# Side-chain swaps in a minibinder against bacterial GDP-mannose 4,6-dehydratase

The target is a bacterial GDP-mannose 4,6-dehydratase.

Target sequence: MPQKKKIAFITGVTGQDGSYLAEFLLNKNYHVYGLLRRKSKPDLGNAAHLLHHIDLAYGDLSDQSCLNMYISKIKPDEIYNLGAQSHVHESWHQPLATADQTGMGALRIFEAVRNLHPKAKVYQASTSELYGETTITPQDENTSIHPANPYAAAKALAHFDAQIYRRSFGLFISTGILFNHESPRRSPDFVTRKVTLAAATIKLGLKKNIPLGQGGDPIINKDGKLELGSLDAKRDWGFAGDYVKAMWMMLQHDTPDDFVVATGKVHTVKDLARTAFKQVGLNWKDHVVINPKWVRPTETGPLVGDASKIKKTLGWQAETSFEQLISMMVKHDLELLKQQK

Starting binder sequence: SEDADRLISLIESGNFEELLKFVEKLDKEGKLTAEDINWTFIYVHAVVQELRLKGKLTPEQEKYARKTFKALAEAAKKNPDFPFDLSEYLNN

Here is the predicted structure of the unmutated complex.
């Protein structure tokens, strides 16, 4: 007998994580709905190759009535709230939009589920930015939350509301406290993709169609160099493809909970630059320069996650090494830029 | 552009009969780029799905939406810059 497909509803489907998650769920034979934000010319972004494989739900996290309609009519078995603002820098320029879309958007989903479809299992995307400038390392699910920017504050609202709705209304809402995760689909606004794109650009000797980064500026400067800030900055970087599997595994478990998702390993921006340029046979020291305007004060401690709870409870662990991740991104960026020559 | 604004207006109002006529006009005039085909298809698909979920998709709207998908698929087939396979819509 044909098995009835599970139904998934993904906010942020056009983003890095949303696109990998949609692919993962399609391979698990889900019927996938993606929330597509209203704008004058819609664009599937990273999900463009999925045009014929997913259904679209046209709406916005700021719109309670559209979320109510979609959740009540679709009746999704699983809801993945990945949507809204993902960039810390932009949250300083748009703090009210960040609070509304990222913080209140989550609460609107929880209210729609509570009132209209309480059987749904919900994944809420949290963030390691919740920990702020913590001196505790590594960070786990019990580490104090001290948001230090508008993005983290909005995520903290969503995170606490997830816990409250789980506890007080008995809703199945799990949070993923995800440390930094990267892929070939990462925006060049993030240092990982900036570095891998720069390595590919320099290797290929491009003179035109130079990739653009934050603020629309070319990713390499007029001297053909990659400009970076502090090389000693440290991050726990994983592969987004591994991390979306963790999101799914949380909703297959019988009990909703909060889970740190991390590699547990720390690498510097210097490690990133060295690894990326090595992949293209270049010495990073010849191609990277420091922009003193971007150098930050010394950090108090590394953001590195303790993923022992998710490993013990769900059997999840990061499967992609840092070198494999950067190699994957560099190979993709070389192929991408060769097609544009 | 004025053409893009009219496409958007026809899609948002659910006037798929006039949308089909305008898409066919733009195609005949060589004005549909690969990008225009792509975003128009996505937008019609999303609005049709919203109307269906609300129980407000009329039989006439469904008929002309299907024809619009076919017209866009035909435009895509003859456009070498269009990167996706829409062949399932050519016969529906």
């Amino acid at each position: 007998m044909p098995q009835k497909k599970k139904i998934a509803f993904i906010t942020g489907v056009t983003g890095q994580d949303g696109s990998y998650l949609a692919e993962f769920l399609l391979n698990k034979n889900y019927h996938v709905y993606g929330l597509l934000r209203r704008k004058s010319k819609p664009d599937l972004g990273n999900a463009a190759h999925l045009l014929h494989h997913i259904d679209l739900a046209y709406g916005d996290l700021s719109d309670q009535s559209c979320l109510n309609m979609y959740i009540s009519k679709i009746k999704p078995d699983e809801i993945y709230n990945l949507g809204a603002q993902s960039h810390v820098h932009e949250s300083w320029h748009q703090p009210l939009a960040t609070a509304d879309q990222t913080g209140m958007g989550a609460l609107r989903i929880f209210e729609a589920v509570r009132n209209l479809h309480p059987k749904a299992k919900v994944y809420q995307a949290s963030t390691s930015e919740l920990y702020g400038e913590t001196t505790i390392t590594p960070q786990d699910e019990n580490t104090s939350i001290h948001p230090a920017n508008p993005y983290a504050a909005a995520k903290a609202l969503a995170h606490f509301d997830a816990q409250i709705y789980r506890r007080s209304f008995g809703l199945f809402i799990s949070t993923g406290i995800l440390f930094n995760h990267e892929s070939p689909r990462r925006s060049p606004d993030f240092v990982t993709r900036k570095v891998t794109l720069a390595a590919a650009t320099i290797k290929l000797g491009l003179k035109k169609n130079i990739p653009l980064g934050q603020g629309g500026d070319p990713i390499i400067n007029k001297d053909g160099k990659l400009e970076l800030g502090s090389l000693d900055a440290k991050r726990d970087w994983g592969f987004a493809g591994d991390y979306v599997k963790a999101m799914w595994m949380m909703l297959q478990h019988d009990t909703p909970d909060d889970f740190v998702v991390a590699t547990g390993k720390v690498h510097t921006v210097k490690d990133l630059a060295r690894t990326a340029f090595k992949q293209v046979g270049l010495n990073w020291k010849d191609h990277v320069v420091i922009n003193p305007k971007w150098v930050r004060p010394t950090e108090t401690g590394p953001l590195v996650g303790d993923a022992s709870k998710i490993k013990k409870t769900l059997g999840w662990q990061a499967e992609t090494s840092f070198e494999q991740l950067i190699s994957m991104m560099v190979k993709h960026d070389l192929e991408l830029l060769k097609q544009q020559k | 552009s004025e053409d893009a604004d009219r496409l958007i207006s026809l899609i948002e109002s659910g006037n798929f009969e006039e949308l089909l006529k305008f898409v066919e006009k733009l195609d005949k005039e060589g004005k549909l780029t690969a990008e225009d085909i792509n975003w128009t298809f996505i937008y019609v698909h999303a609005v049709v799905q919203e109307l269906r979920l609300k129980g407000k998709l009329t039989p006439e709207q469904e008929k002309y939406a299907r024809k619009t998908f076919k017209a866009l698929a035909e435009a895509a087939k003859k456009n070498p810059d269009f990167p996706f396979d829409l062949s399932e819509y050519l016969n529906n």

All structures and binding outcomes described here come from computation, and none has been measured.

## 1. Position 88

The starting binder is the first parent, the design against which a candidate is compared. The swap is E to D at position 88 in its helix 5, where the glutamate has no lasting contact with the target. With this swap, the complex is predicted to be about as stable as before.

The shorter aspartate keeps the charge and also stays clear of the target, which probably explains the tie. The parent is retained.

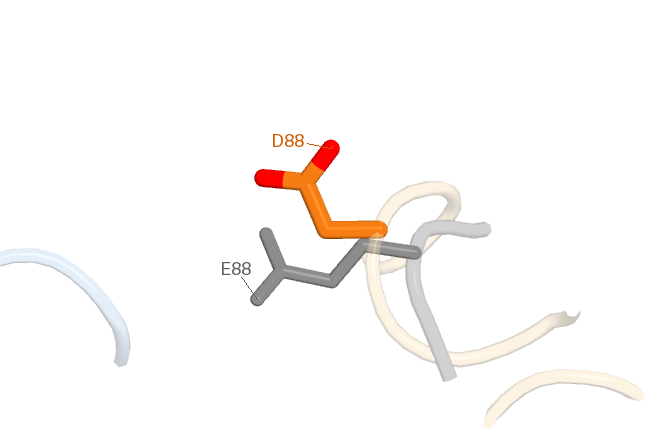
E to D at binder position 88, with the old side chain gray and the new one orange; target residues, blue in close-ups, are too distant to appear here. Each close-up shows one of several predicted models, with close polar atoms joined by dashes; the description keeps to bonds found in a majority of the models.

## 2. Position 86

The swap is L to F at position 86, a loop residue resting against target H52. Predicted binding remains comparable.

The phenylalanine only grazes target L51, while binder Y43 gains a hydrogen bond to target Y58 and binder F84 reaches target L51. These gains may offset the lost leucine contact. The swap is not kept.

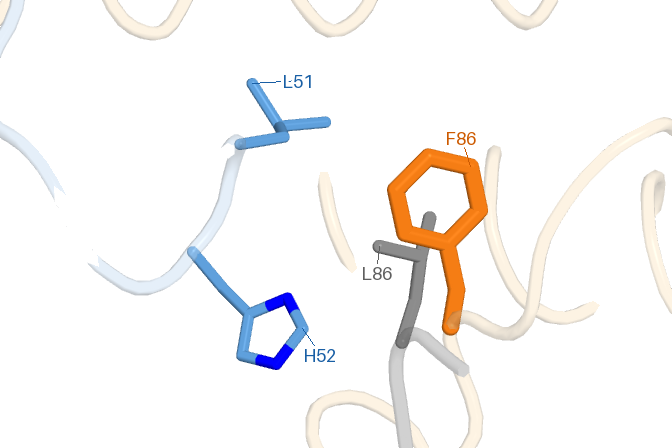
L to F at binder position 86, with target L51 and H52.

## 3. Position 53

The swap is L to S at position 53 in helix 3, where the leucine nestles against Y70, K73 and I74 of a target helix. The candidate's modelled grip on the target loosens greatly.

The binder can no longer be placed reliably, so its new contacts are unknown. Serine is probably too small and polar to cover the patch formed by the tyrosine ring, the isoleucine and the aliphatic stem of the lysine. The parent stays.

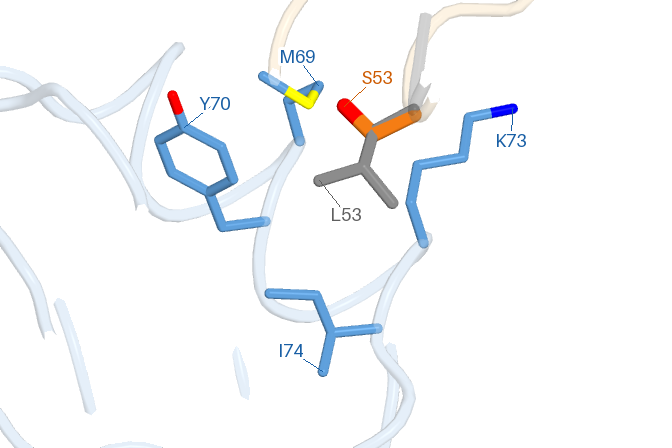
L to S at binder position 53, overlaid on the parent's pose, with target M69, Y70, K73 and I74.

## 4. Position 49

The swap is Q to T at position 49 in helix 3, where the glutamine lies against target Y33. With threonine in place, the candidate is predicted to outbind the parent.

The threonine only brushes target Y33, D55 and L56. Binder H45 now meets target D55, while binder W39 loses target P42. A shorter side chain may let the helix settle more comfortably against the target's strands. This candidate becomes the parent.

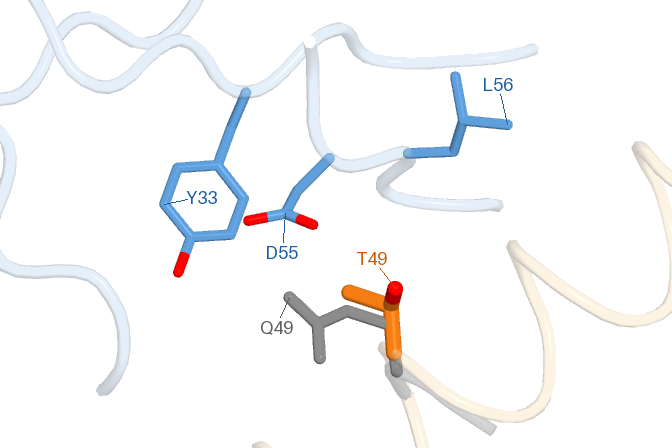
Q to T at binder position 49, with target Y33, D55 and L56.

## 5. Position 8

The swap is I to F at position 8 in helix 1, where the isoleucine contacts target S40. Set against the parent, the candidate's computed binding is judged roughly equivalent.

The phenylalanine finds no consistent partner, and binder W39 regains target P42. The contact with target S40 seems either minor or easily compensated. The parent is unchanged.

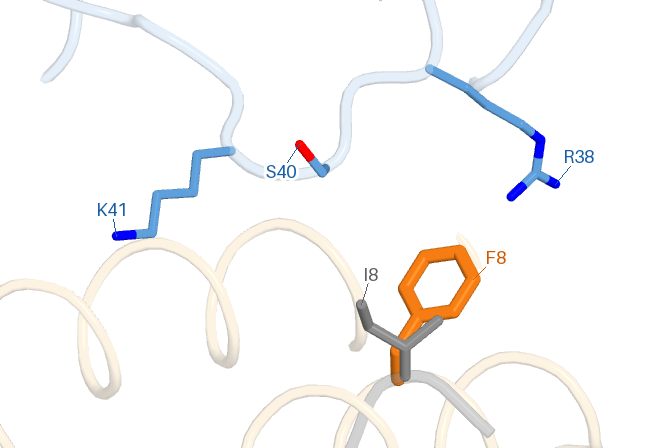
I to F at binder position 8, with target R38, S40 and K41.

## 6. Position 53

The swap is L to K at position 53, replacing the helix 3 leucine that sits against target Y70, K73 and I74. With lysine, the binder is expected to bind far less avidly.

No dependable arrangement of the complex emerges. Lysine has ample length, but it would bring a positive charge onto a largely nonpolar patch beside target K73. Together with the serine result, this suggests a need for hydrophobic bulk. Leucine is retained.

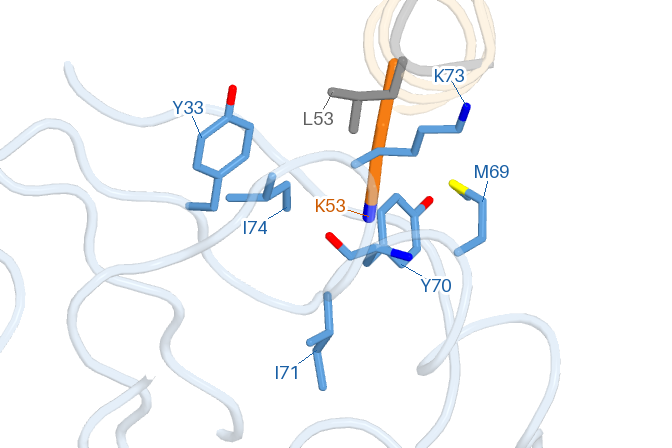
L to K at binder position 53, overlaid on the parent's pose, with target residues including Y70, K73 and I74.

## 7. Positions 38, 39, 45 and 89

Helix 3 receives N to W at position 38, W to Y at position 39 and H to I at position 45, and helix 5 receives Y to T at position 89. The old residues respectively skim target L51, contact target K41, lie against target D55 and L56, and meet target H52. Assuming the binder acquires all four, the complex is predicted to be less stable.

Binder W38 covers target A48 and L51, Y39 shifts to target P42, I45 meets target L51 and L56, and T89 keeps target H52. Elsewhere, binder I8, Y43 and F84 lose target S40, P42 and H49, respectively. Those losses may outweigh the new packing, but no single swap can be blamed. None is kept.

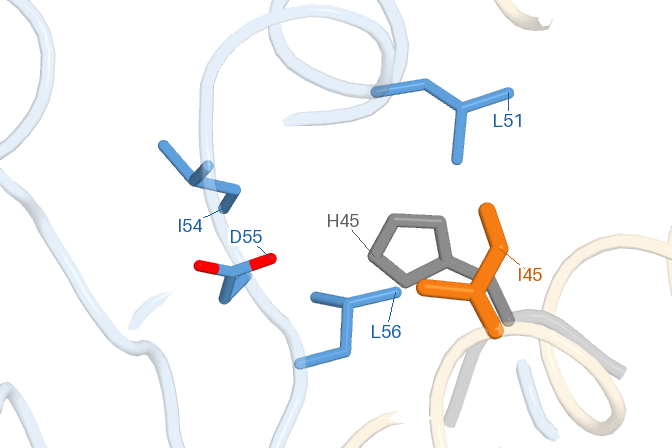
H to I at binder position 45, with target L51, I54, D55 and L56.

## 8. Position 45

The swap is H to L at position 45 in helix 3, where the histidine touches target D55 and L56. Modelled binding remains comparable after the change.

The leucine contacts target L51 and L56, and binder W39 recovers target P42. At this border between polar and nonpolar surface, one kind of contact can apparently replace the other. The parent keeps its histidine.

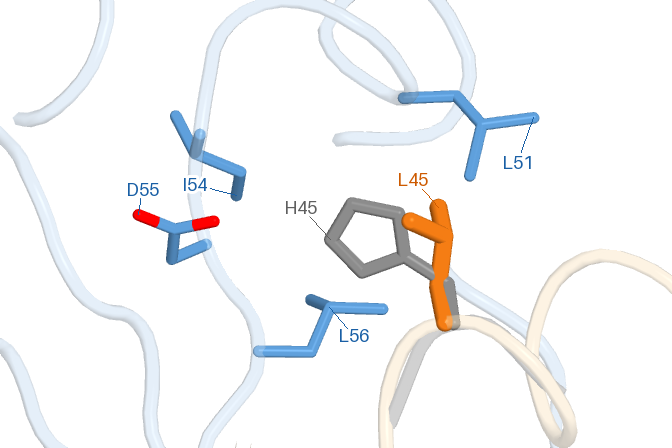
H to L at binder position 45, with target L51, I54, D55 and L56.

## 9. Position 84

The swap is F to G at position 84, a loop residue whose ring lies over target A48 and H49. The predicted grip neither tightens nor loosens appreciably.

Glycine makes no sustained contact, while binder W39 again reaches target P42. The ring therefore seems dispensable in this parent, despite touching the target. The swap is not adopted.

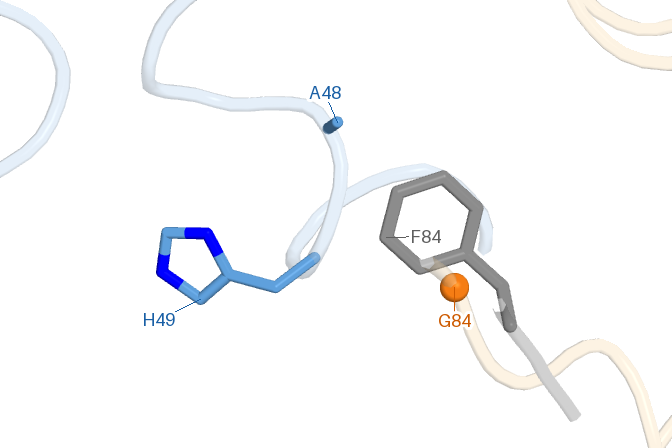
F to G at binder position 84, with target A48 and H49.

## 10. Positions 42, 53, 88 and 89

The swaps are I to M at position 42 and L to I at position 53 in helix 3, with E to R at position 88 and Y to V at position 89 in helix 5. Binder I42 sits among target P42, L44, L51 and L56, and binder L53 against target Y70, K73 and I74. Binder Y89 and, faintly, E88 touch target H52. With these swaps in place, the modelled binder appears to underperform the parent by a wide margin.

Its placement is too uncertain for contacts to be read. The helix 3 swaps preserve hydrophobicity but alter branching, so shape may matter at those sites, although the helix 5 swaps could also contribute. The parent stands.

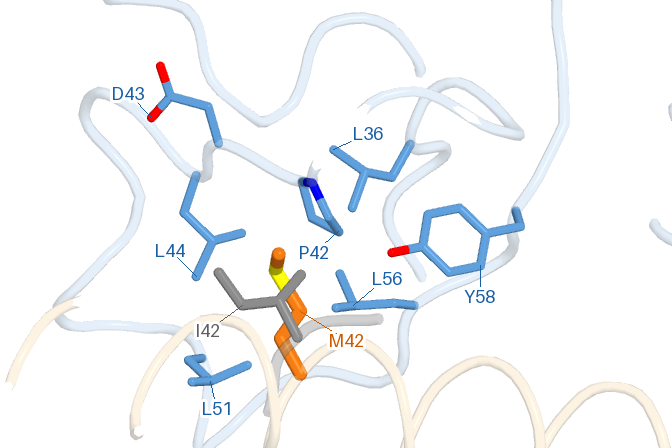
I to M at binder position 42, with target residues including P42, L44, L51 and L56.

## 11. Position 46

The swap is A to I at position 46 in helix 3, where the alanine touches target L56. Compared with the parent, the candidate is judged better in predicted binding.

The isoleucine spans target L56 and Y58, plausibly filling hydrophobic space that a methyl group leaves open. Binder T49 closes on target D55, while binder H45 no longer packs against that aspartate and binder I8 leaves target S40. This candidate becomes the parent.

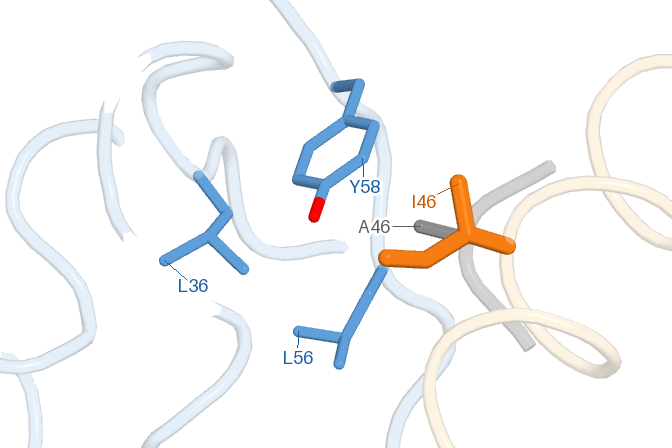
A to I at binder position 46, with target L36, L56 and Y58.

## 12. Position 89

The swap is Y to F at position 89 in helix 5, where the tyrosine now makes only glancing contact with target H52. The candidate is expected to bind much as before.

The phenylalanine rests more fully against target H52, but binder T49 loses target D55. The tyrosine hydroxyl seems to contribute little. The parent is retained.

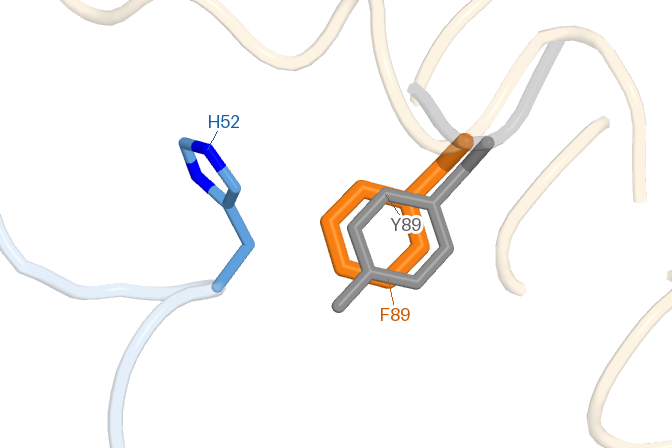
Y to F at binder position 89, with target H52.

## 13. Positions 9, 45, 49 and 88

The swaps are S to E at position 9 in helix 1, H to S at position 45 and T to Q at position 49 in helix 3, and E to D at position 88 in helix 5. In the parent, S9 has no regular target partner, H45 hydrogen-bonds to target D55, T49 contacts target Y33 and D55, and E88 grazes target H53. With all four swaps, the complex is predicted to be far less stable.

Binder E9 and S45 make no lasting contact. Binder Q49 touches target Y33 and hydrogen-bonds to target D55, and binder D88 meets target H52. Losing the histidine and restoring the longer glutamine may unsettle helix 3 despite the new hydrogen bond, but the effects cannot be separated. All four are dropped.

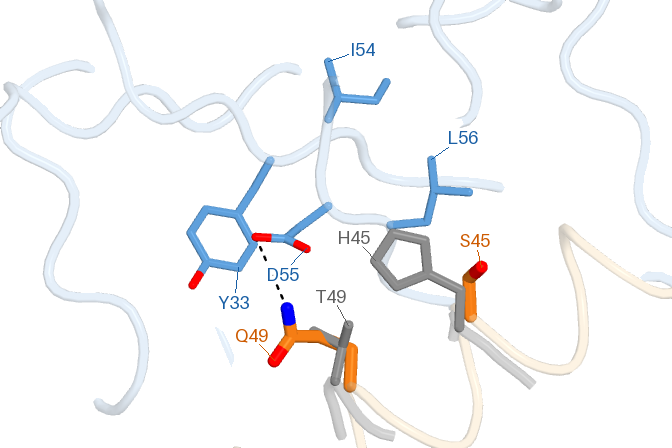
T to Q at binder position 49 and H to S at position 45, with target Y33, I54, D55 and L56.

## 14. Positions 35, 38, 76 and 84

The swaps are E to D at position 35 and N to K at position 38 in helix 3, A to G at position 76 in helix 4, and F to Y at position 84 in a loop. Of the old residues, only F84 consistently touches the target, at its A48 and H49. Computed binding improves.

Binder Y84 keeps those partners and adds target L51, which binder K38 also brushes. Binder D35 and G76 stay off the interface, and binder T49 loses target D55. Fuller coverage of target L51 may help, though no swap can be credited alone. All four pass into the new parent.

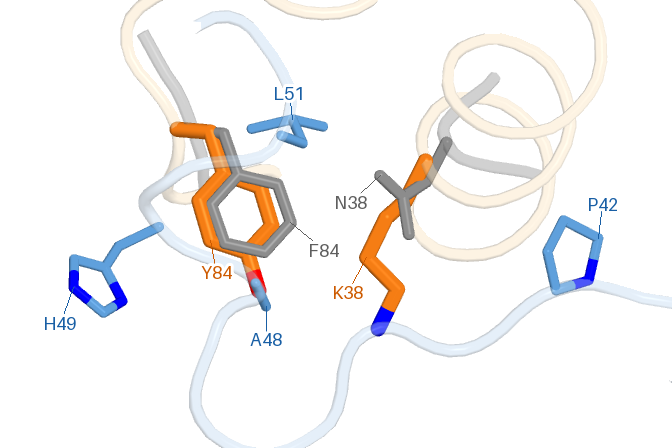
F to Y at binder position 84 and N to K at position 38, with target P42, A48, H49 and L51.

## 15. Position 67

The swap is K to E at position 67 in helix 4, where the lysine has no persistent target contact. The modelled grip is essentially unchanged.

The glutamate does not engage the target either, so the charge reversal is probably too remote to matter. The parent stays.

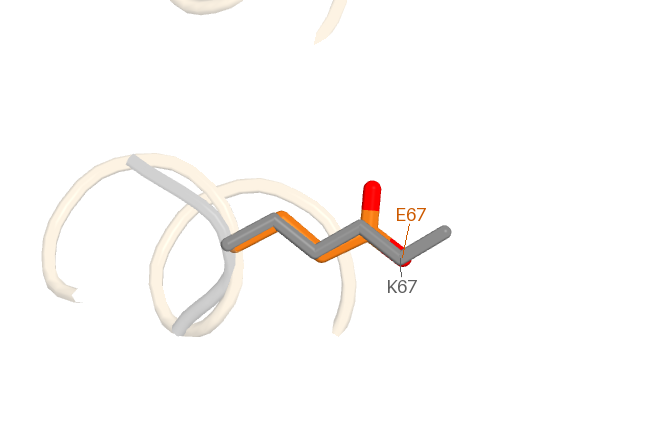
K to E at binder position 67, with no target residue near enough to be drawn.

## The final design and what the predictions favor

Candidate 14 is the best overall, with far better predicted binding than the starting binder and a confidently modelled interface. It carries forward D35, K38, I46, T49, G76 and Y84.

Final binder sequence: SEDADRLISLIESGNFEELLKFVEKLDKEGKLTADDIKWTFIYVHIVVTELRLKGKLTPEQEKYARKTFKALAEAGKKNPDFPYDLSEYLNN

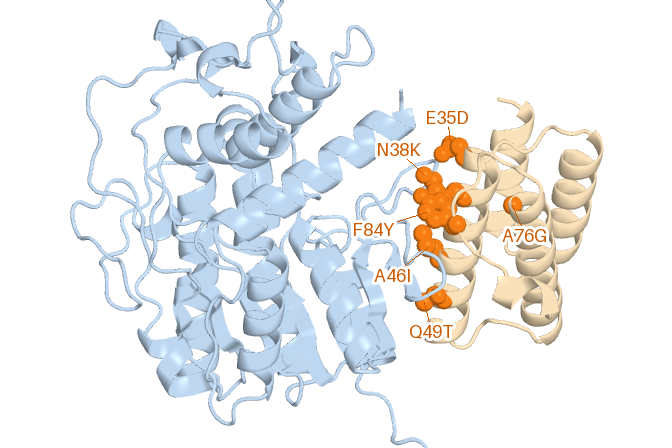
The final complex, with the target pale blue, the binder pale orange and side chains that differ from the start as orange spheres.

The predictions favor a largely hydrophobic face on binder helix 3. Single swaps support leucine at position 53 against target Y70, K73 and I74, isoleucine over alanine at position 46 against target L56 and Y58, and compact threonine over glutamine at position 49 beside target Y33. Binder W39, F41, I42 and Y43 extend this face across the target loop around P42 and L51, although none is tested alone. Binder H45 hydrogen-bonds to target D55 and the backbone of target L51, yet leucine serves about equally in an earlier parent.

The edge of the interface appears more permissive. Binder Y84, L86 and Y89 cover the target loop from A48 to H52, and the backbone of binder D85 hydrogen-bonds to target H52. Nonpolar or aromatic side chains suit positions 84, 86 and 89, but single swaps there change little, as do those at positions 8, 67 and 88.

The predictions most clearly disfavor a small polar or positively charged residue at binder position 53. With less certainty, since the swaps come in groups, they also argue against reshaping positions 42 and 53 together, or pairing serine at position 45 with glutamine at position 49.